# Side-chain changes in a nanobody against bacterial ribosomal protein uL18

The starting design is a 121-residue nanobody (VHH), modelled with its CDR2 and CDR3 loops against the β-strands of bacterial uL18, a protein of the large ribosomal subunit. All structures here are predictions, and every verdict on binding is computed from them rather than measured.

Target sequence: MVSKVSVTRRAGRVRRKLKAVATERPRLSVYRSSKHIYAQVIDDVKGHTLAAASSLDKDLREKLKTGADVDAAGVVGKLIAERAKKAGIDKVVFDRGPYIYHGRVKALADAAREGGLEF

Starting nanobody: QVQLVESGGGMVQPGGSLRLSCAASGFTFSNYAMSWVRRAPGKGPEWVSTILAPFNMESYAESVEGRFTISRDNAKNTLYLQMNSLKPEDTALYYCAKGFGNGFFGRYDYWGQGTQVTVSS

Predicted complex (target, then binder):
């Protein structure tokens, strides 16, 4: 009866300690509208954004036909990885928000990994 | 000690414009992302817009993209929301919120009292 509950309770305590250490890892957060995709790397401990990119960036608007497709999500994913590396960030926790992990969200994540972010 | 005071709300006809302000104190304003959140009658809070620090990247909810513009003046510790082409569905109590932890989807740790925007004929 309580063996699995007891292990789960101990794991919860350990995970809270590991989560406290792991929350020192920044979080790669994604927002998606019908027209654009946005990403930021957030230090949740201090509440600071360490890097940000979106399909609204002027550096990308010349390259992008639209902010709404998988190709745009990939470009934003590469850009957020590049900017995170410039800020000294190579390891993050991915936060897909309320979105299913496919389509634009997946394309952003895959491109961010190709760009050197580990998650 | 964190204080956020919104102002600039009022009654306006559809198609009109308003500019909201939020005076911030009690923290280093320029270090934090700031957001506008609104609460329409009978509804829960709805994220409207965020401006990031220090990058000043703006982001907008789909319902306001192209009509609203968020901005900040770090020298005055003030957040702004320029609202154009207002619609009746924009009627809400608008809150200035200090972003903590979650960026686009988080709970905000500090909120102002809100300023009422009413759009009706």
């Amino acid at each position: 009866m309580v063996s699995k509950v007891s292990v789960t309770r101990r794991a919860g305590r350990v995970r809270r300690k590991l989560k406290a250490v792991a929350t020192e890892r920044p979080r790669l957060s994604v927002y998606r509208s019908s027209k654009h995709i946005y990403a930021q790397v957030i230090d949740d401990v201090k509440g600071h954004t360490l890097a940000a990119a979106s399909s609204l960036d002027k550096d990308l608007r010349e390259k992008l036909k639209t902010g709404a497709d998988v190709d745009a999500a990939g470009v934003v994913g590469k850009l957020i990885a590049e900017r995170a590396k410039k800020a000294g960030i190579d390891k993050v926790v991915f936060d897909r928000g309320p979105y299913i992990y496919h389509g634009r969200v997946k394309a952003l994540a895959d491109a961010a990994r190709e760009g050197g972010l580990e998650f | 000690q964190v204080q956020l005071v919104e102002s600039g709300g009022g009654m306006v006809q559809p198609g009109g414009s308003l500019r909201l302000s939020c005076a911030a104190s009690g923290f280093t304003f320029s270090n934090y992302a700031m957001s506008w959140v609104r609460r329409a009658p009978g509804k829960g809070p709805e994220w409207v817009s965020t401006i990031l620090a220090p990058f000043n990247m703006e982001s907008y909810a789909e319902s306001v993209e192209g009509r609203f513009t968020i901005s900040r003046d770090n020298a005055k510790n003030t957040l702004y929301l320029q609202m154009n082409s207002l619609k009746p569905e924009d009627t809400a109590l608008y809150y200035c919120a200090k972003g903590f932890g979650n960026g686009f989807f988080g709970r905000y740790d500090y909120w102002g009292q809100g300023t009422q925007v009413t759009v009706s004929s």

Numbering runs sequentially along each chain and follows no antibody scheme. In the binder's CDR2, Leu52 rests on target Gln40, Phe55 covers target Thr49 to Ala52, and Met57 lies against target Tyr38 and Ala52 to Ser54. In CDR3, Phe104 spans target Ser29 to Tyr31 and Tyr38 to Gln40, while Phe105 meets target Tyr31 and Gly97 to Tyr99. The framework also takes part: Trp47 touches target Tyr31, Glu62 hydrogen-bonds to target Ser34, and Glu65 to target Ser33 and Tyr38.

All changes are in the binder. Each mutant is made from and compared with the reference, the best design up to that point.

## L52M+F100R

Under L52M+F100R, predicted affinity for the target goes down. Methionine replaces the branched leucine on target Gln40 with a more flexible chain, and arginine replaces a ring that only grazes target Asp44. Although arginine could in principle pair with that aspartate, the mutant has no reliable pose to show it. Neither change can be blamed separately, and both are dropped.

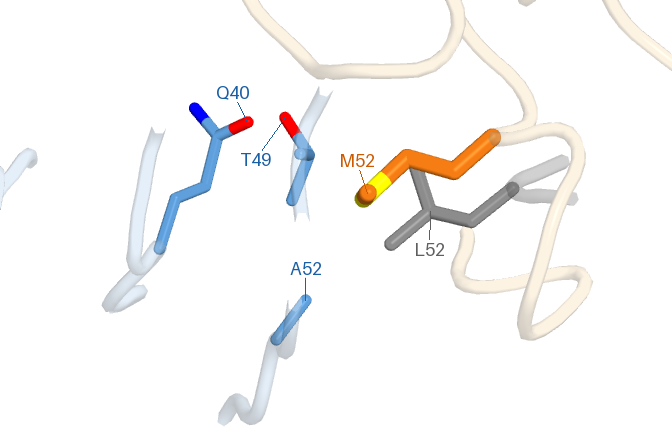
L52M beside target Gln40, Thr49 and Ala52, with the old side chain gray, the new one orange and target residues blue. These views use one predicted model apiece and draw its polar contacts as dashes; the description keeps to bonds found in a majority of the models.

## F104M

The modelled interaction of the F104M mutant loses strength against the reference. Binder Phe104 lies across two target strands, touching both Tyr31 and Tyr38. Methionine is also hydrophobic but lacks a broad, rigid face, which may be what this surface needs. The mutant cannot be placed with confidence, and phenylalanine stays.

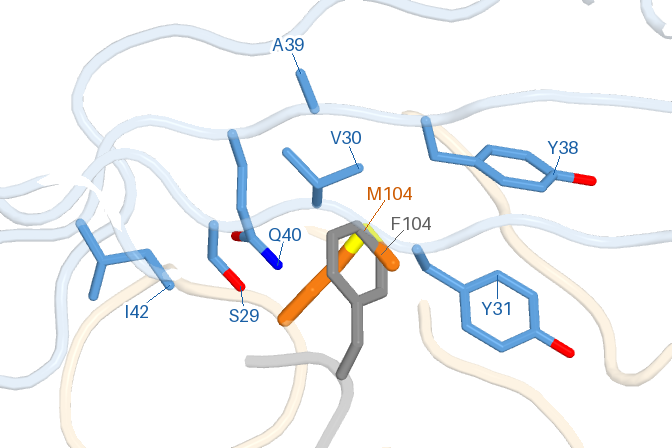
F104M laid onto the reference pose, among target Ser29, Tyr31, Tyr38 and Gln40.

## F100W+F104Y

Relative to the reference, F100W+F104Y is predicted to weaken the association. Both positions remain aromatic, but the ring near target Asp44 grows, and the one on the target strands gains a hydroxyl that would need a partner if buried. Either could be costly, and no dependable pose distinguishes them. The pair is discarded.

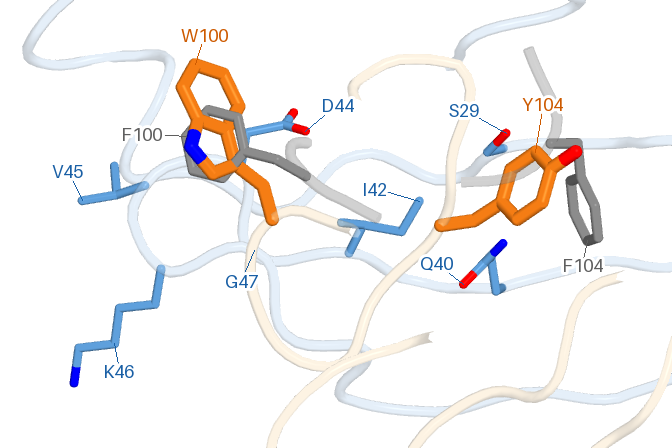
F100W+F104Y laid onto the reference pose, with target Ser29, Gln40, Ile42 and Asp44 to Gly47.

## P54T

The P54T mutant looks, in prediction, like a worse binder than the reference. Binder Pro54 only brushes target Thr49, so direct contact explains little, and the mutant's placement is uncertain. Proline restricts the backbone and may help shape CDR2 for its neighbours. It is retained.

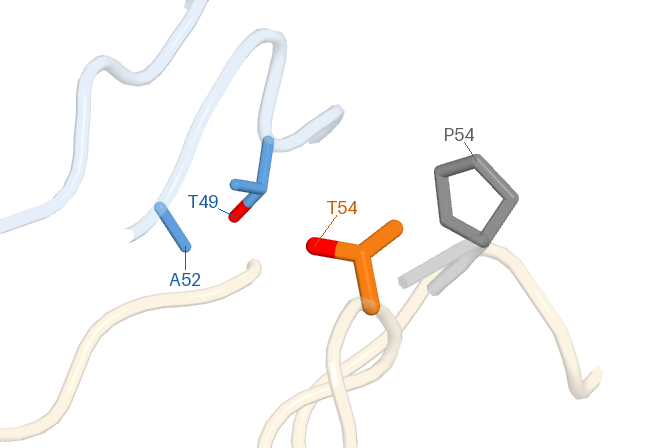
P54T near target Thr49 and Ala52.

## F105I

F105I, compared with the reference, is predicted to reduce affinity. The original ring touches target Tyr31, Gly97, Pro98 and Tyr99. Isoleucine is shorter and branches close to the backbone, but without a trustworthy pose it is unclear whether packing or loop shape suffers. The reference stands.

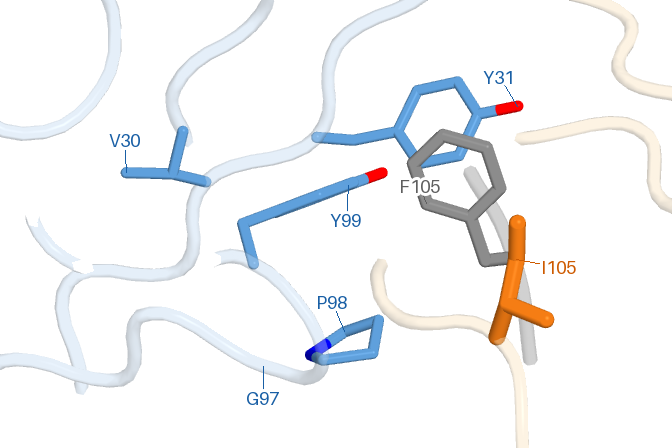
F105I beside target Tyr31, Pro98 and Tyr99.

## F105M

With F105M, computed affinity falls. Methionine is more pliable than isoleucine, yet it too yields no settled arrangement against target Tyr31, Pro98 and Tyr99. In this design, hydrophobic character alone appears insufficient to replace binder Phe105. The starting sequence remains the reference.

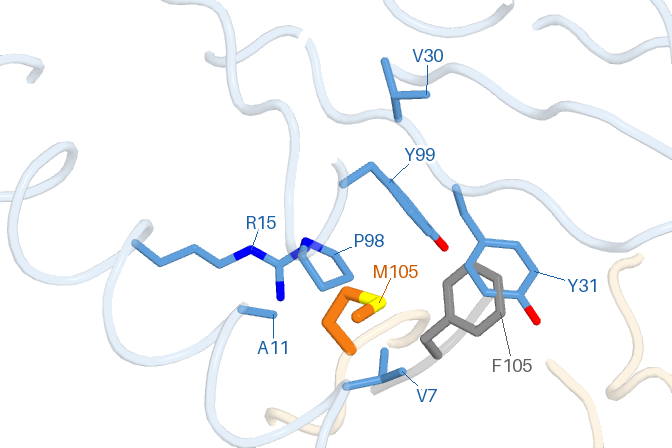
F105M with target Val7, Ala11, Arg15, Tyr31, Pro98 and Tyr99.

## M57Y

The predicted interaction of the M57Y mutant gains strength over the reference. Tyrosine keeps methionine's contacts with target Tyr38, Ala52, Ala53 and Ser54, and extends to Leu56 and Asp57. It also hydrogen-bonds to target Asp57, Arg83 and the backbone of Ser54. A ring with a polar tip seems well matched to this patch, where a packing surface adjoins charged residues.

The nanobody also shifts. Its Glu58 backbone now hydrogen-bonds to target Tyr38, and its Ser59 to target Tyr31. Binder Trp47 moves from target Tyr31 to Lys4, and binder Glu62 leaves target Ser34. M57Y is carried forward.

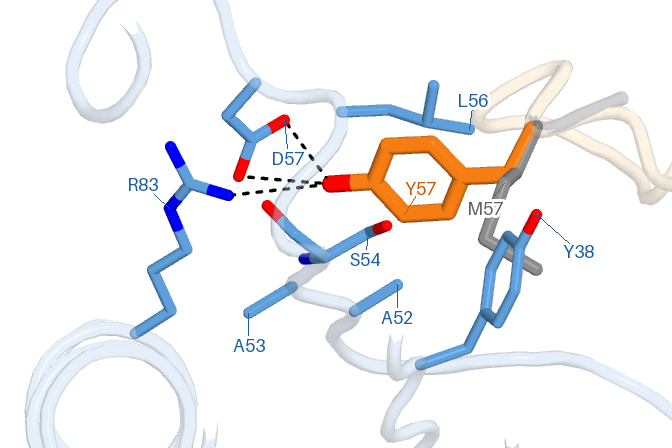
M57Y with the old binder laid onto the new pose, among target Tyr38, Ser54, Leu56, Asp57 and Arg83.

## Y57D

Relative to the new reference, Y57D greatly weakens the modelled association. Aspartate removes the ring that lies along target Ala52 to Ser54 and brings a negative charge toward target Asp57. Lost packing and repulsion plausibly outweigh any attraction to target Arg83, though no reliable pose confirms this. Tyrosine stays.

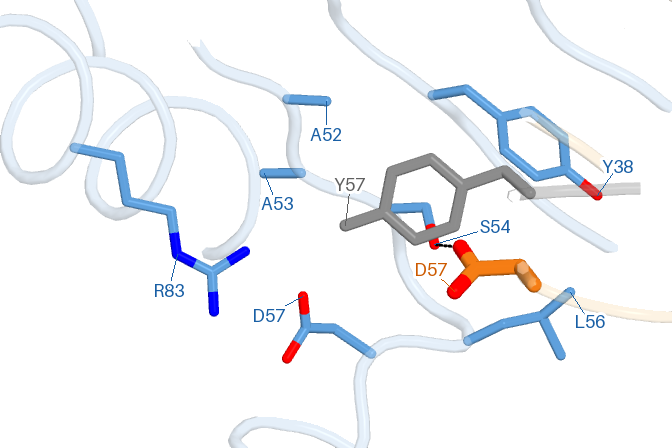
Y57D near target Tyr38, Ser54, Asp57 and Arg83.

## G106M

The G106M mutant looks like a far worse predicted binder than the reference. Binder Gly106 makes only glancing contact with target Thr8, and the mutant has no well-defined position. Glycine may permit a CDR3 turn or a close approach that methionine cannot accommodate. The change is dropped.

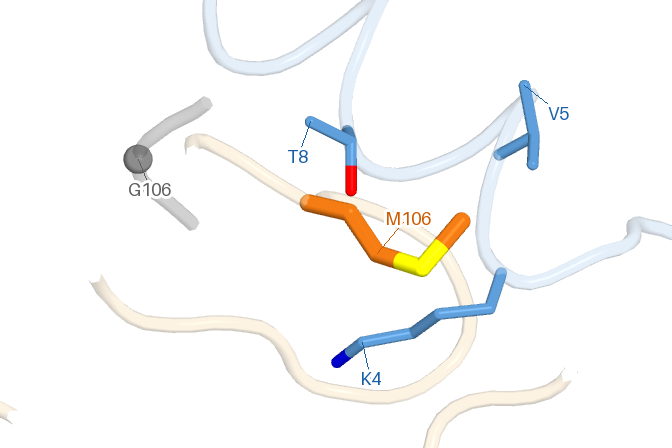
G106M laid onto the reference pose, near target Lys4, Val5 and Thr8.

## L52I+R107Y

L52I+R107Y is predicted to enhance affinity greatly over the reference. The changed residues themselves explain little. Binder Ile52 rests on target Gln40 as leucine did, and binder Tyr107 has no persistent contact, where arginine skimmed target Thr8.

The pose moves, however. Binder Tyr32 in CDR1 now lies against target Gly47 and His48 and hydrogen-bonds to the backbone of target Lys46. Binder Trp47 gives up target Lys4, and binder Phe55 gives up target Thr49 and Ala51. Recruiting CDR1 may account for the gain, and removing a positive charge may help near the target's basic N-terminal region. Neither change can be credited alone, and both enter the reference.

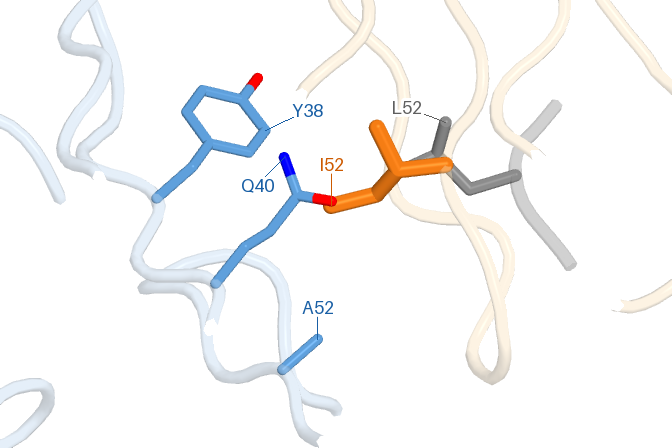
L52I beside target Tyr38, Gln40 and Ala52.

## F104K

Under F104K, expected affinity drops sharply. In the current reference, binder Phe104 sits against target Tyr31 and Tyr38. Lysine offers these rings a flexible, charged chain, and the mutant finds no convincing pose. As with methionine, losing the flat nonpolar face is a likely cause. Phenylalanine is kept.

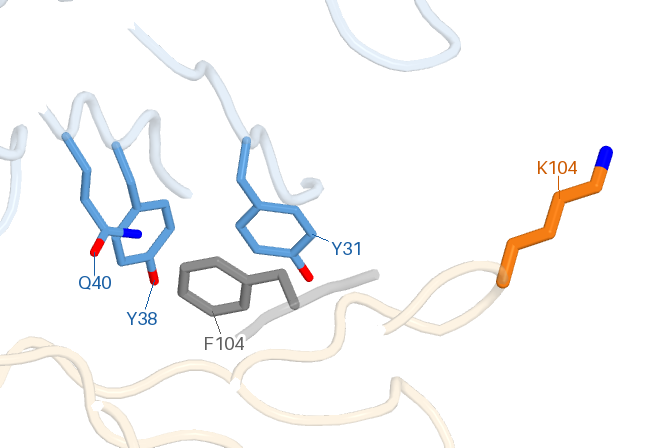
F104K laid onto the reference pose, with target Tyr31, Tyr38 and Gln40.

## Y57M+Y107N

The computed interaction of the Y57M+Y107N mutant loses much strength against the reference. Methionine cannot reproduce the hydrogen bonds from binder Tyr57 to target Asp57 and Arg83, consistent with the earlier comparison of these residues. Binder Tyr107 has no stable target contact to lose, but asparagine might alter the loop. The pose is uncertain and the effects cannot be separated, and both tyrosines remain.

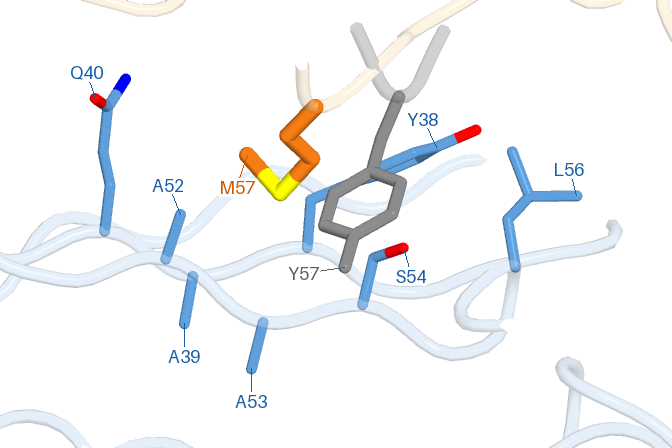
Y57M among target Tyr38, Gln40, Ala52 to Ser54 and Leu56.

## F105D

Relative to the reference, F105D strengthens the predicted association. Binder Phe105 lies on target Tyr31, Pro98 and Tyr99, whereas aspartate makes no lasting target contact and the nanobody repositions. The contacts do not explain the gain.

One possibility is that aspartate favors solvent and lets CDR3 settle differently, as the hydrophobic isoleucine and methionine might not. Those changes were made in the starting design, however, so the surrounding sequence may matter as much as the side chain. F105D is carried forward.

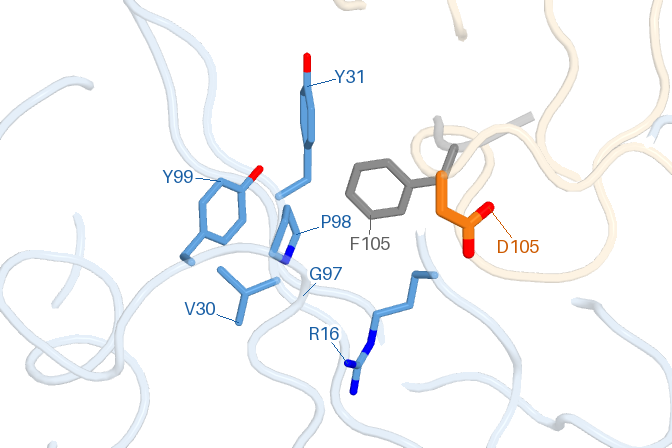
F105D with target Arg16, Tyr31, Pro98 and Tyr99.

## S59N+D109Y

The S59N+D109Y mutant is modelled as a much worse binder than the reference. Binder Ser59 hydrogen-bonds to target Tyr31 and touches target Tyr38, a spacing that the longer asparagine may not fit. Binder Asp109 has no regular partner on the target, but replacing it could affect CDR3 indirectly. With no secure pose, either change may be responsible, and neither is kept.

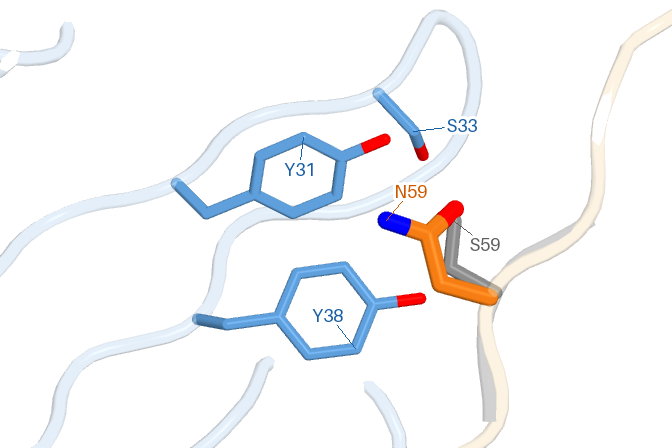
S59N laid onto the reference pose, near target Tyr31, Ser33 and Tyr38.

## I52V+F100W

I52V+F100W, compared with the reference, is predicted to reduce affinity substantially. Valine still touches target Gln40, with one carbon fewer than isoleucine. Binder Phe100 by now nestles against target Leu18, Asp44, Lys46 and Gly47. Tryptophan keeps target Lys46 and Gly47 but exchanges Leu18 and Asp44 for Arg15 and Lys19.

The larger ring may fit poorly and forfeit a useful hydrophobic contact. Both mutants containing F100W also carry another change, so its role remains an inference. The reference is unchanged.

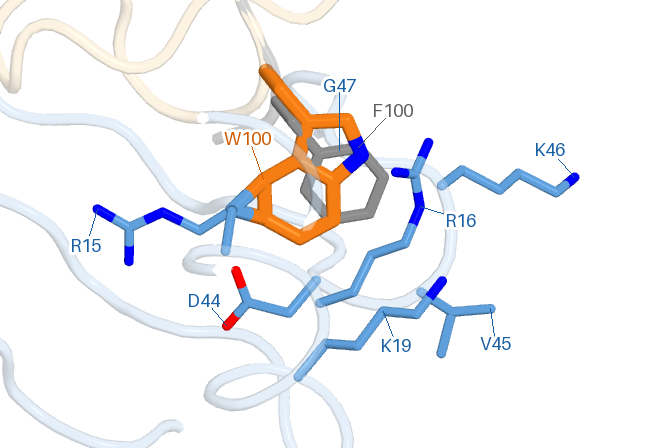
F100W among target Arg15, Lys19, Asp44, Lys46 and Gly47.

## Y57F

Under Y57F, predicted affinity goes down. Phenylalanine packs against the same target residues as tyrosine but loses the hydrogen bonds to target Asp57 and Arg83. A new hydrogen bond from binder Asn31 to target His48 does not make up the difference. Because only the hydroxyl is removed, the result suggests that this group contributes beyond the ring's packing. Tyrosine is retained.

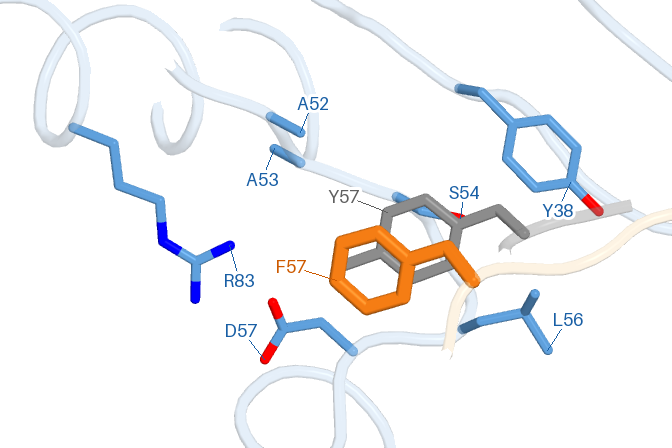
Y57F beside target Tyr38, Ser54, Leu56, Asp57 and Arg83.

## D109S

The modelled interaction of the D109S mutant is far weaker than that of the reference. Neither aspartate nor serine holds a steady contact with the target, yet the pose shifts. Binder Ser59 loses its hydrogen bond to target Tyr31, and binder Phe100 loses contact with target Lys46. Aspartate may support the conformation of CDR3 or provide favorable charge against a basic target. Either role could also contribute to the result for S59N+D109Y. The change is dropped.

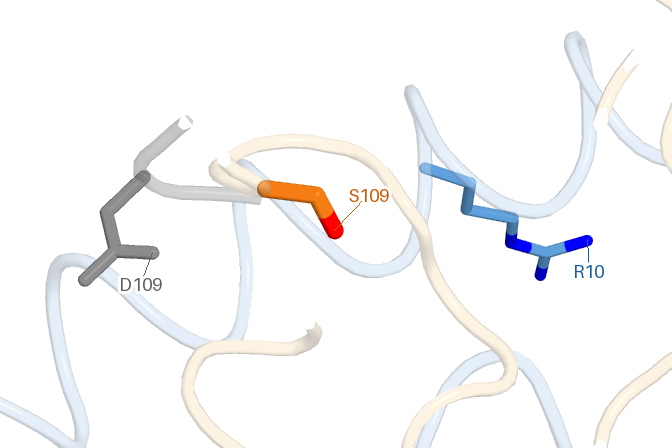
D109S with target Arg10.

## L52I+M57Y+F105D+R107Y

The best design overall carries L52I+M57Y+F105D+R107Y. It is predicted to bind far better than the starting nanobody, and its interface is modelled with confidence.

Final nanobody: QVQLVESGGGMVQPGGSLRLSCAASGFTFSNYAMSWVRRAPGKGPEWVSTIIAPFNYESYAESVEGRFTISRDNAKNTLYLQMNSLKPEDTALYYCAKGFGNGFDGYYDYWGQGTQVTVSS

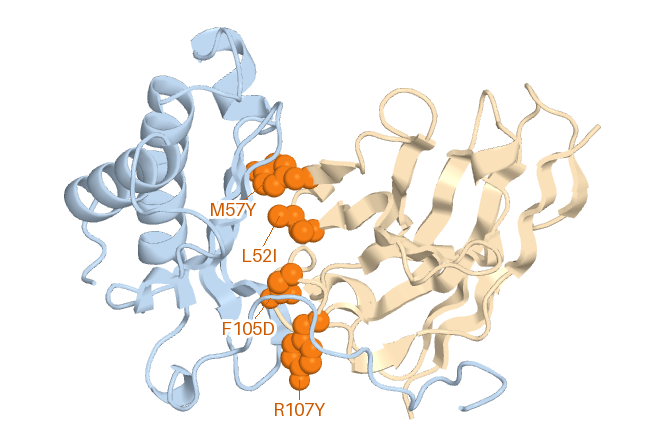
The whole final complex, with the target pale blue, the binder pale orange and side chains that differ from the start as orange spheres.

## What the predictions favor against uL18

The predictions favor a binder that covers the target's strands around Tyr31, Tyr38 and Gln40 while also holding its Asp44 to Thr49 segment. In CDR2, the clearest preference is tyrosine at position 57, with a ring for packing and a hydroxyl for target Asp57 and Arg83. Methionine, phenylalanine and aspartate all fare worse. The favored design also places a branched aliphatic Ile52 on target Gln40 and a small polar Ser59 at target Tyr31, although neither position is tested alone. Framework Glu65 adds a salt bridge to target Lys35.

In CDR3, phenylalanine is favored at position 104, against target Tyr31 and Tyr38, and less certainly at position 100, against target Leu18 and the Asp44 to Lys46 loop. Binder Tyr107 also reaches target Leu18 in the final model, and binder Asn102 hydrogen-bonds to target Ser29 and Gln40. Binder Gly101 and Asn31 pair backbone to backbone with target Gly47 and Thr49 respectively, while binder Tyr32 lies over target Gly47 and His48.

The predictions argue against flexible or charged replacements for the binder's rings at positions 57 and 104, and against disturbing its Pro54, Gly106 or Asp109, even though these make little or no direct contact. Conversely, position 105 need not pack at all once the other three changes are present, and there aspartate is favored over phenylalanine.